# Side-chain changes in a nanobody designed against phosphoglycerate mutase

The site on 2,3-diphosphoglycerate-dependent phosphoglycerate mutase from Pseudomonadota posed a problem of mixed chemistry. Its largely helical surface placed nonpolar side chains beside polar and charged ones, which are costly to shield from water without a partner. All structures and outcomes below were predicted from models of the complex, and none was measured.

Target sequence: MATPAIYLFRHGETEWNIEGRRQGHLNSPLTSRGRLQAQNNARCLKQNSSLAEPIIIYSSPIERARETALIMLNELSISTSSIIFDDRLKESSFGDWEGLTDPEVAERYPVSWQARMMDRWNTRPPSGESYADVNCRVSEWYKEVEFAKTTLVICHGLTSRVLRGIYMGLTHQEVFGLAEPHDGFFKLSRGIVSYIT

Starting nanobody (VHH): EVQLVESGGRLVRTGGSLRLSCAASGRTFSINSVGWFRQAPGKEREVVAAILIKSGETWHADFVKGRFTISRDNAKNTVYLQMNSLKPEDTAVYYCAAIVFIGRGLDFKLYWGQGTQVTVSS

Co-folded model of the target and the binder:
């Protein structure tokens, strides 16, 4: 390929995704569909890009992302020992909200829930992280990545929104409107984010 | 409709104290919660503290814990932010905001005040 790109993937569907429960730094297993999504995304990547260039592979160390990365690299016939796990790519910690649905959070933590409604970017769940916190750590990671090499990134929904926001220079409101698909992935190249399925 | 007006912002010295007021008018009985926010020049707006109007339950951001206290006077439809041990870093425009829930779900409207300037000198 003439221009290096960042290929950005969310982990496959998990049990708590089906249940609508916030995961953050906690984990639930990939579903059978989630494992298939990882395989299909790897196949789609192979069909839609040249991976002959030197490739750098980053993954969140959280189990659902790690497992997704392992499935994808197996499908691509790339050694899984090449994965660089980086804590800065973890999902936002939802702290005391982890494991809860939105109605359960609103009932058990009404003040912090409403504070977050007032300002999604800057409000931390109790013992958790804000979008601003995630933006800070993802920005530091991003400054270390050289665009001279093709890079694969396997991470999470909120983390992916933040990275795409940094890449395109989006406002906070624009970031909140970004999709978080398990099926398909994003190509970040030449200042543009493209959805590939 | 709800209208919010902030007041009390002024120039104070480092280490000083200041109380901000957020006076609500209109359909004030419908306000569920009020929060204080601030925005320093060149920085993003950030939440400082919040309070549930009926219960009085409060929340404060970590960077102001022990220094700032949110409170309410429901008879006056006013929410306060008491700011103690002020630092130059506290210099910002301070805004209040209110949540009014719509219907029986989690849908809501958010109303903002116009802001009041706090300046903390060395």
């Amino acid at each position: 390929m003439a221009t290096p790109a960042i290929y950005l993937f969310r982990h496959g569907e998990t049990e708590w995704n089906i249940e609508g429960r916030r995961q953050g730094h906690l984990n639930s297993p990939l579903t059978s569909r989630g494992r298939l999504q990882a395989q299909n995304n790897a196949r789609c990547l192979k069909q839609n890009s040249s991976l002959a260039e030197p490739i750098i592979i980053y993954s969140s160390p959280i189990e659902r992302a790690r497992e997704t990365a392992l499935i994808m690299l197996n499908e691509l016939s790339i050694s899984t020992s090449s994965i660089i796990f980086d804590d800065r790519l973890k999902e936002s910690s939802f702290g005391d909200w982890e494991g809860l649905t939105d109605p359960e959070v609103a009932e058990r933590y009404p003040v912090s829930w409403q504070a977050r409604m007032m300002d999604r970017w800057n409000t931390r769940p109790p013992s958790g992280e804000s979008y601003a916190d995630v933006n800070c750590r993802v920005s530091e990671w991003y400054k270390e990545v050289e665009f001279a090499k093709t890079t694969l990134v396997i991470c999470h929904g909120l983390t992916s929104r933040v990275l795409r926001g940094i890449y395109m220079g989006l406002t906070h409101q624009e970031v909140f409107g970004l999709a978080e698909p398990h099926d398909g992935f994003f190509k970040l190249s030449r200042g543009i984010v493209s959805y590939i399925t | 409709e709800v209208q919010l007006v902030e007041s009390g912002g002024r120039l104070v010295r480092t280490g000083g104290s200041l109380r901000l007021s957020c006076a609500a008018s209109g359909r004030t009985f419908s306000i569920n919660s009020v929060g204080w926010f601030r925005q320093a020049p060149g920085k993003e707006r950030e939440v400082v503290a919040a309070i549930l109007i009926k219960s009085g339950e409060t929340w404060h951001a970590d960077f102001v814990k022990g220094r700032f206290t949110i409170s309410r006077d429901n008879a006056k439809n006013t929410v306060y932010l008491q700011m103690n041990s002020l630092k130059p870093e506290d210099t910002a425009v301070y805004y209040c905001a209110a949540i009014v829930f719509i219907g029986r779900g989690l849908d809501f409207k958010l109303y903002w005040g116009q802001g009041t300037q706090v300046t903390v000198s060395s």

Numbering runs sequentially along each chain, without an antibody scheme. Each variant was made from, and compared with, the best design up to that point, called the parent sequence.

(1) Changing I to N at position 99 made the modelled interaction much weaker. This CDR3 isoleucine had rested against target Q114, M117 and M118, and the variant could not be placed reliably. A polar amide was probably a poor partner for the two methionines.

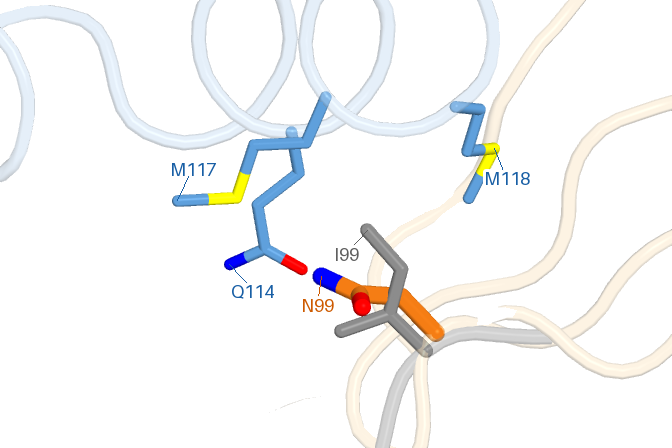
I to N at position 99 on the parent pose, with the old side chain gray, the new one orange and target Q114, M117 and M118 blue. In every panel, a dashed line is a polar contact in that particular model; some don't hold up in repeat predictions, and the text doesn't count them.

(2) With W to E at position 59, the design ranked far worse. The CDR2 tryptophan had covered target V111 and A115. No dependable pose emerged with glutamate, which presumably offered too little nonpolar surface and an unwelcome charge.

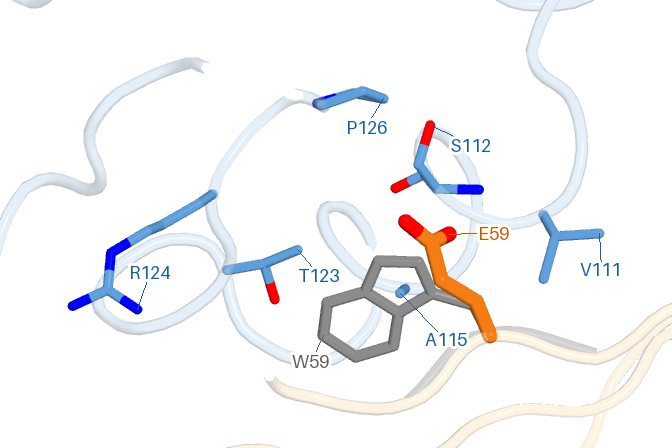
W to E at position 59 on the parent pose, near target V111, S112, A115 and T123.

(3) The variant with L to D at position 52 ranked worse. The CDR2 leucine had lain against target P110 and V111, whose side chains cannot pair with a carboxylate. The aspartate's own contacts remained uncertain.

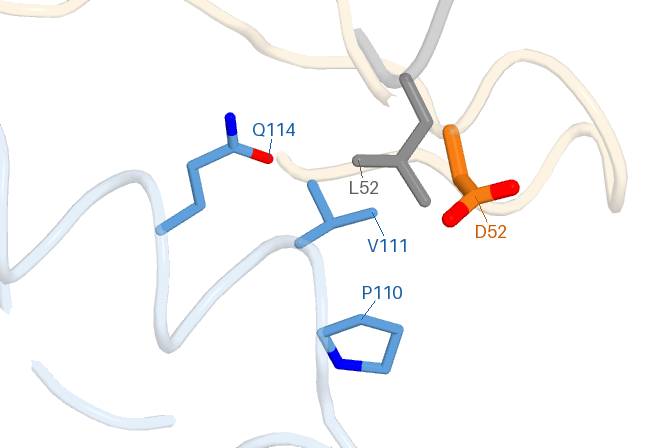
L to D at position 52, near target P110, V111 and Q114.

(4) A change of E to Y at position 57 greatly weakened the modelled interaction. The CDR2 glutamate had touched target V111. A rigid ring may have fitted poorly there, but without a trustworthy pose the cause stayed unclear.

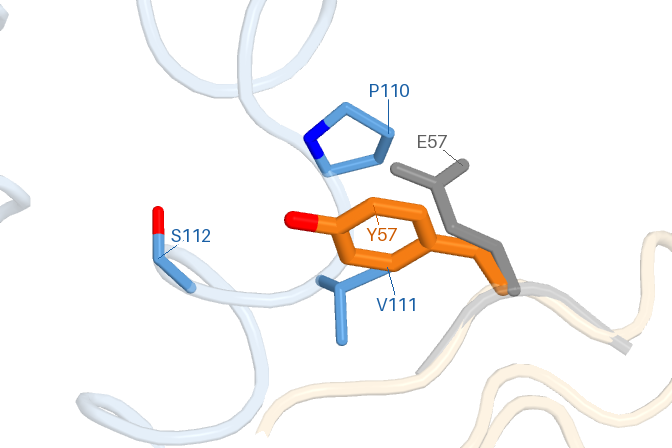
E to Y at position 57 on the parent pose, near target P110, V111 and S112.

(5) L to K at position 52 ranked far worse. Leucine's packing against target P110 and V111 gave way to an uncertain placement. Both charges had now fared badly, suggesting that this patch preferred a nonpolar partner.

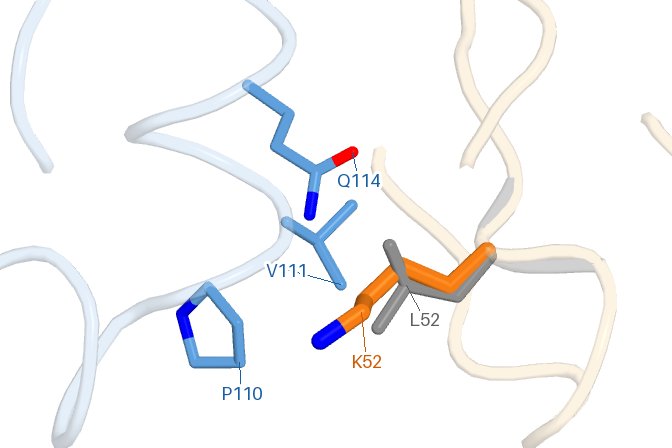
L to K at position 52 on the parent pose, near target P110, V111 and Q114.

(6) Together, G to Y at position 35 and L to W at position 110 weakened the modelled interaction. Binder G35 in CDR1 had grazed target M118, while binder L110 in CDR3 had packed against it. The complex was poorly defined, possibly through crowding around the methionine, and neither change could be blamed individually.

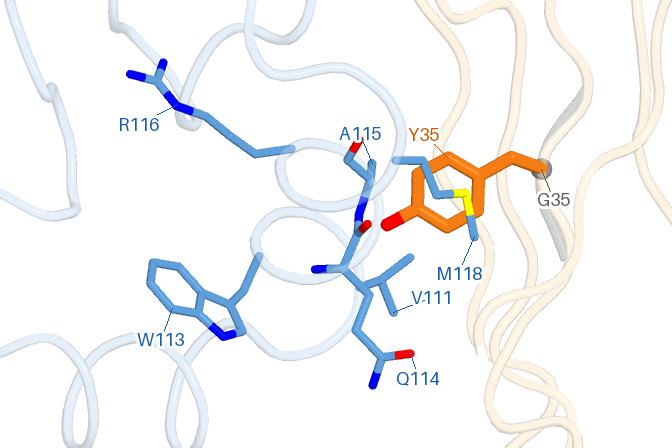
G to Y at position 35 on the parent pose, near target Q114, A115 and M118.

(7) The variant combining L to T at position 52 with L to F at position 106 ranked far worse. Binder L52 had covered target P110 and V111, whereas binder L106 in CDR3 had only brushed target A106, W113 and M117. No reliable arrangement showed which change was responsible.

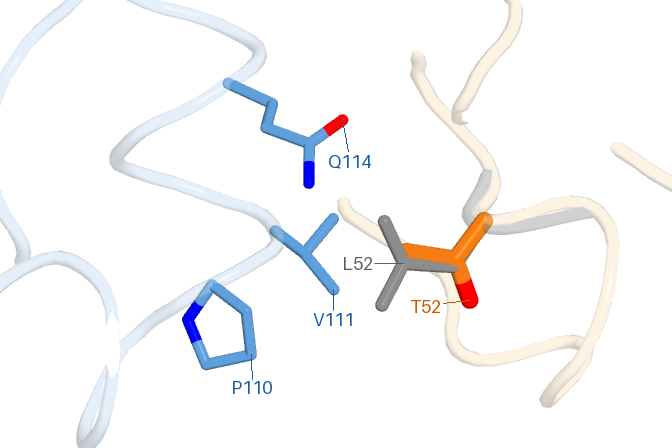
L to T at position 52 on the parent pose, near target P110, V111 and Q114.

(8) After I to Y at position 99, the modelled interaction became much weaker. Isoleucine had fitted against target Q114, M117 and M118, but the tyrosine variant found no convincing placement. Taken with asparagine, this suggested a space intolerant of polarity or aromatic bulk.

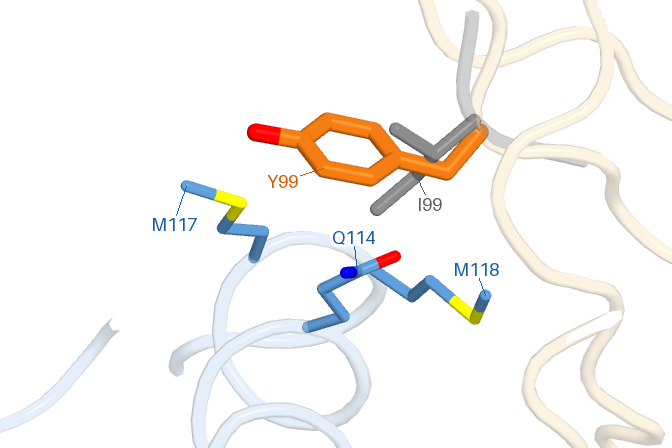
I to Y at position 99 on the parent pose, near target Q114, M117 and M118.

(9) On its own, L to F at position 106 ranked better. Where leucine had made only glancing contacts, phenylalanine lay against target P103, A106 and W113, probably because its ring filled more of the available space. This variant became the parent sequence, and it implicated the threonine at binder position 52 in the result of variant 7.

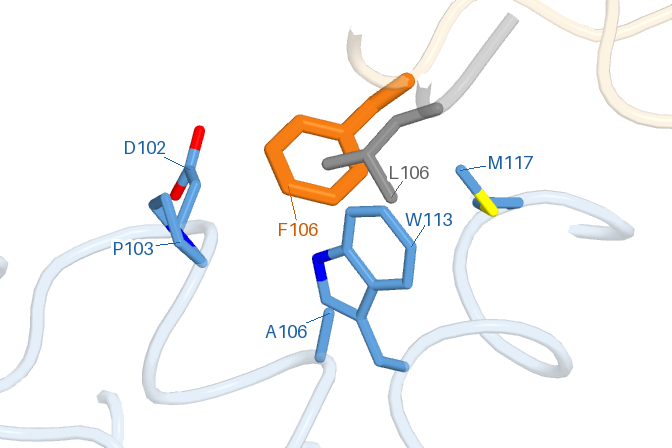
L to F at position 106, near target D102, P103, A106, W113 and M117.

(10) Changing F to V at position 108 sharply weakened the modelled interaction. The CDR3 phenylalanine had leaned on target M117, a common pairing of an aromatic ring with methionine. Valine may have been too short to reach, although its location could not be established.

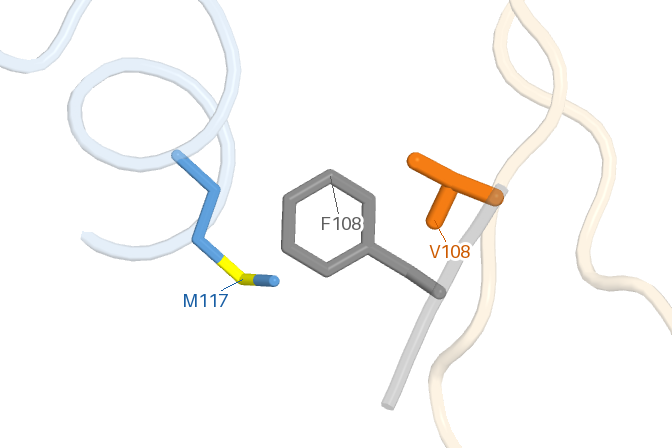
F to V at position 108, near target M117.

(11) With A to K at position 50 and F to I at position 101, the design ranked far worse. Binder A50 in CDR2 had contacted target M118, and binder F101 in CDR3 had spanned target W113, Q114 and M117. The new pose was unreliable, and a buried charge, the lost ring or both could have been the cause.

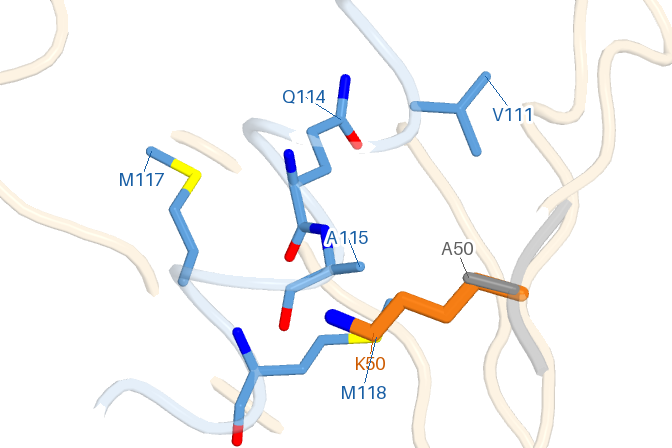
A to K at position 50 on the parent pose, near target V111, Q114, A115, M117 and M118.

(12) S to T at position 55 left the ranking about the same. Neither residue at this CDR2 position held a steady contact with the target. Binder F106 gained packing against target M117 without evident benefit, and the parent sequence was retained.

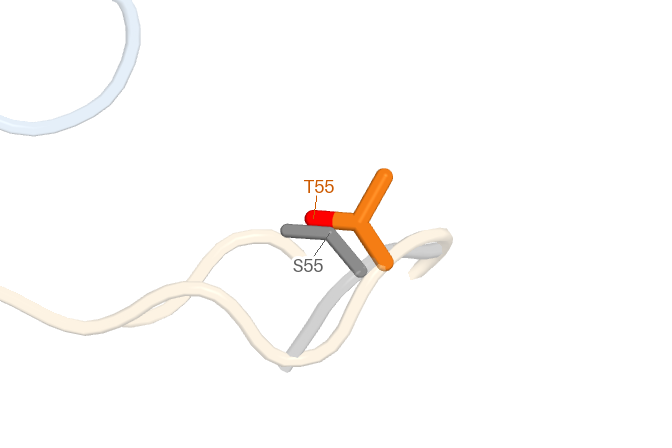
S to T at position 55, with no target residue close enough to be drawn.

(13) Combining I to L at position 99 with F to L at position 106 made the modelled interaction much stronger. Binder L99 kept isoleucine's partners, target Q114, M117 and M118, while binder L106 touched target D102 and W113 in place of P103, A106 and W113. This variant became the parent sequence. Because position 106 had reverted, it differed from the starting design only at position 99, which pointed to L99 as the source of the gain. Leucine's different branching may have fitted better, though the unchanged partners did not explain the result.

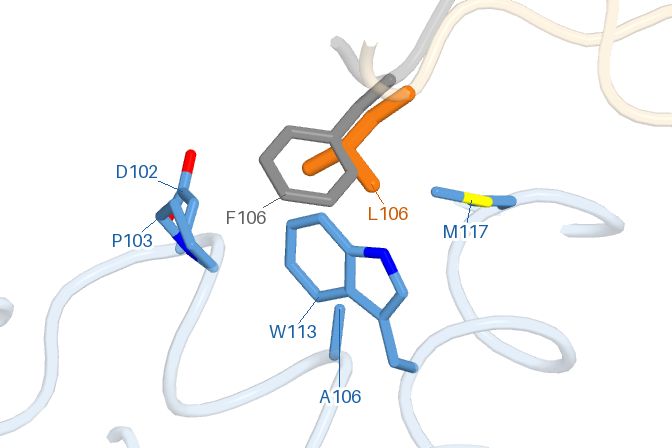
F to L at position 106, near target D102, P103, A106, W113 and M117.

(14) The variant with S to I at position 33 ranked about level with the parent sequence. This CDR1 residue lost its hydrogen bond to target Q114, kept packing there and reached target M118. Binder F37 also gained target D119, but binder L99 lost target Q114, and binder L106 lost target D102 and W113. Gains and losses apparently cancelled, and the change was not kept.

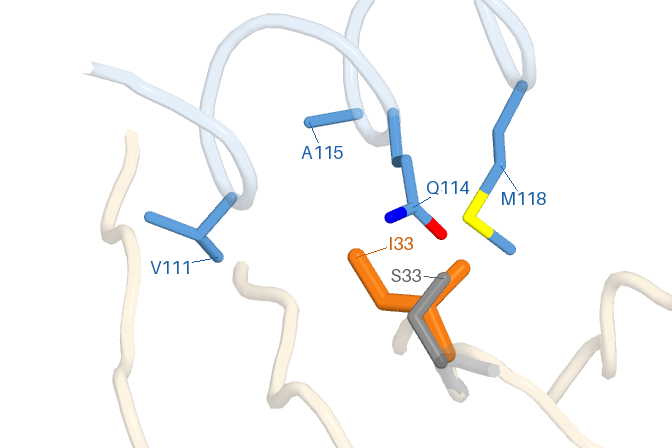
S to I at position 33, near target V111, Q114, A115 and M118.

(15) A change of L to Q at position 52 ranked far worse. No well-defined interface replaced leucine's contacts with target P110 and V111. Since glutamine is neutral, the common problem at this position was probably the loss of leucine's nonpolar shape rather than charge alone.

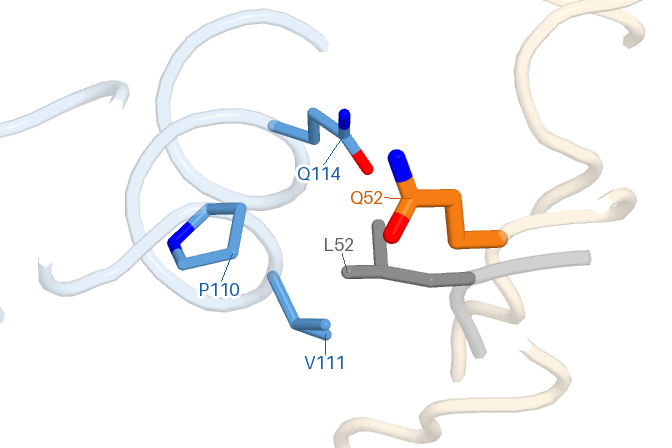
L to Q at position 52, near target P110, V111 and Q114.

(16) L to F at position 106, now alongside binder L99, strengthened the modelled interaction. The ring kept leucine's contacts with target D102 and W113 and added P103, A106 and M117. This broader coverage seemingly outweighed the loss of packing between binder S33 and target Q114, and the variant became the parent sequence.

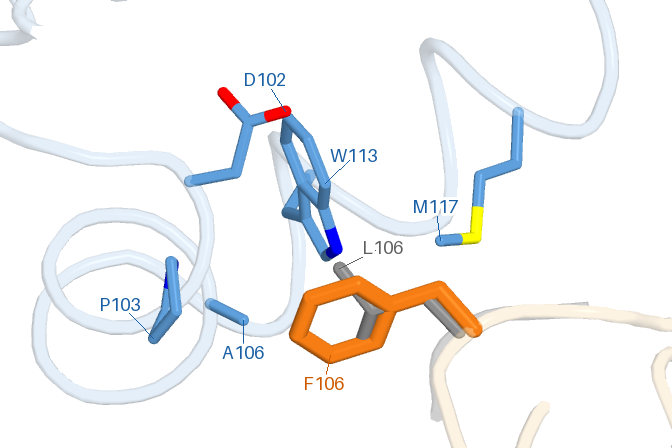
L to F at position 106, near target D102, P103, A106, W113 and M117.

(17) Pairing E to S at position 57 with L to I at position 99 made the modelled interaction much weaker. Binder E57 had contacted target V111, binder L99 had contacted target Q114, M117 and M118, and the variant could not be positioned with confidence. The result agreed with the earlier preference for leucine, but the serine's share was not isolated, and neither change was kept.

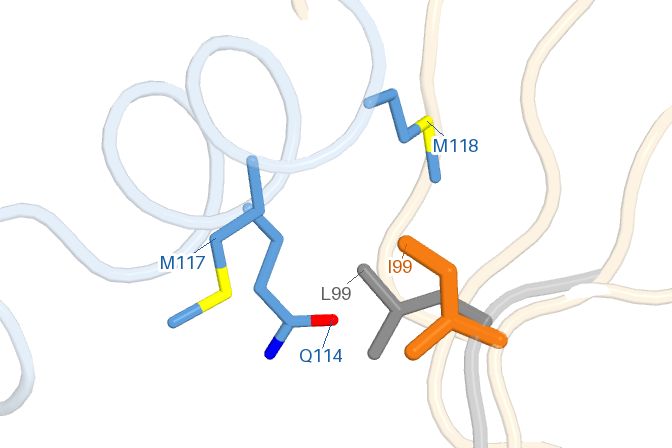
L to I at position 99 on the parent pose, near target Q114, M117 and M118.

The best design overall was variant 16, which carried I to L at position 99 and L to F at position 106. It ranked far better than the starting design and had a confidently predicted interface.

Final sequence: EVQLVESGGRLVRTGGSLRLSCAASGRTFSINSVGWFRQAPGKEREVVAAILIKSGETWHADFVKGRFTISRDNAKNTVYLQMNSLKPEDTAVYYCAALVFIGRGFDFKLYWGQGTQVTVSS

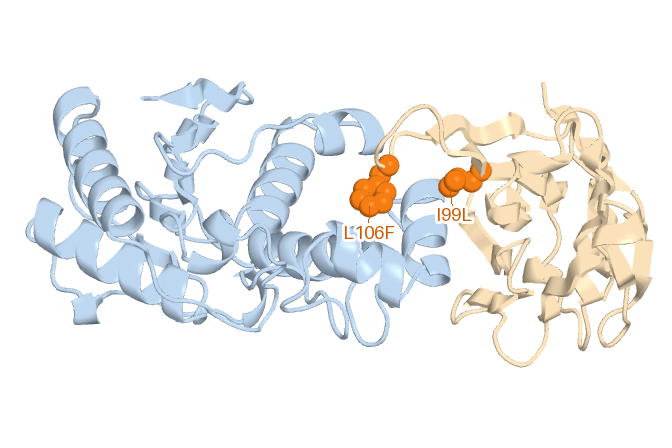
The final complex, with the target pale blue, the binder pale orange and the side chains that differ from the start as orange spheres.

The predictions favored a closely fitted nonpolar surface around target M117 and M118. Leucine was the best residue tried at binder position 99, supported by binder F37, A50, F101, F108 and L110. Phenylalanine was preferred to leucine at binder position 106, where it extended the interface over target P103, A106 and W113. Around target V111, the models favored keeping the binder's aliphatic L52, aromatic W59 and flexible E57.

Polar contacts completed the modelled interface. Binder S33 and E44 formed hydrogen bonds with target Q114 and H172, respectively, binder V47 made a backbone hydrogen bond with target D119, and binder D62 formed a salt bridge with target R124. Of these, only S33 was varied, with little net effect. In the binder, the predictions disfavored polar or charged replacements at positions 52, 59 and 99, tyrosine at 57 or 99, and valine in place of the ring at 108. Added bulk or charge beside target M118 also looked unfavorable, although that evidence came only from paired changes.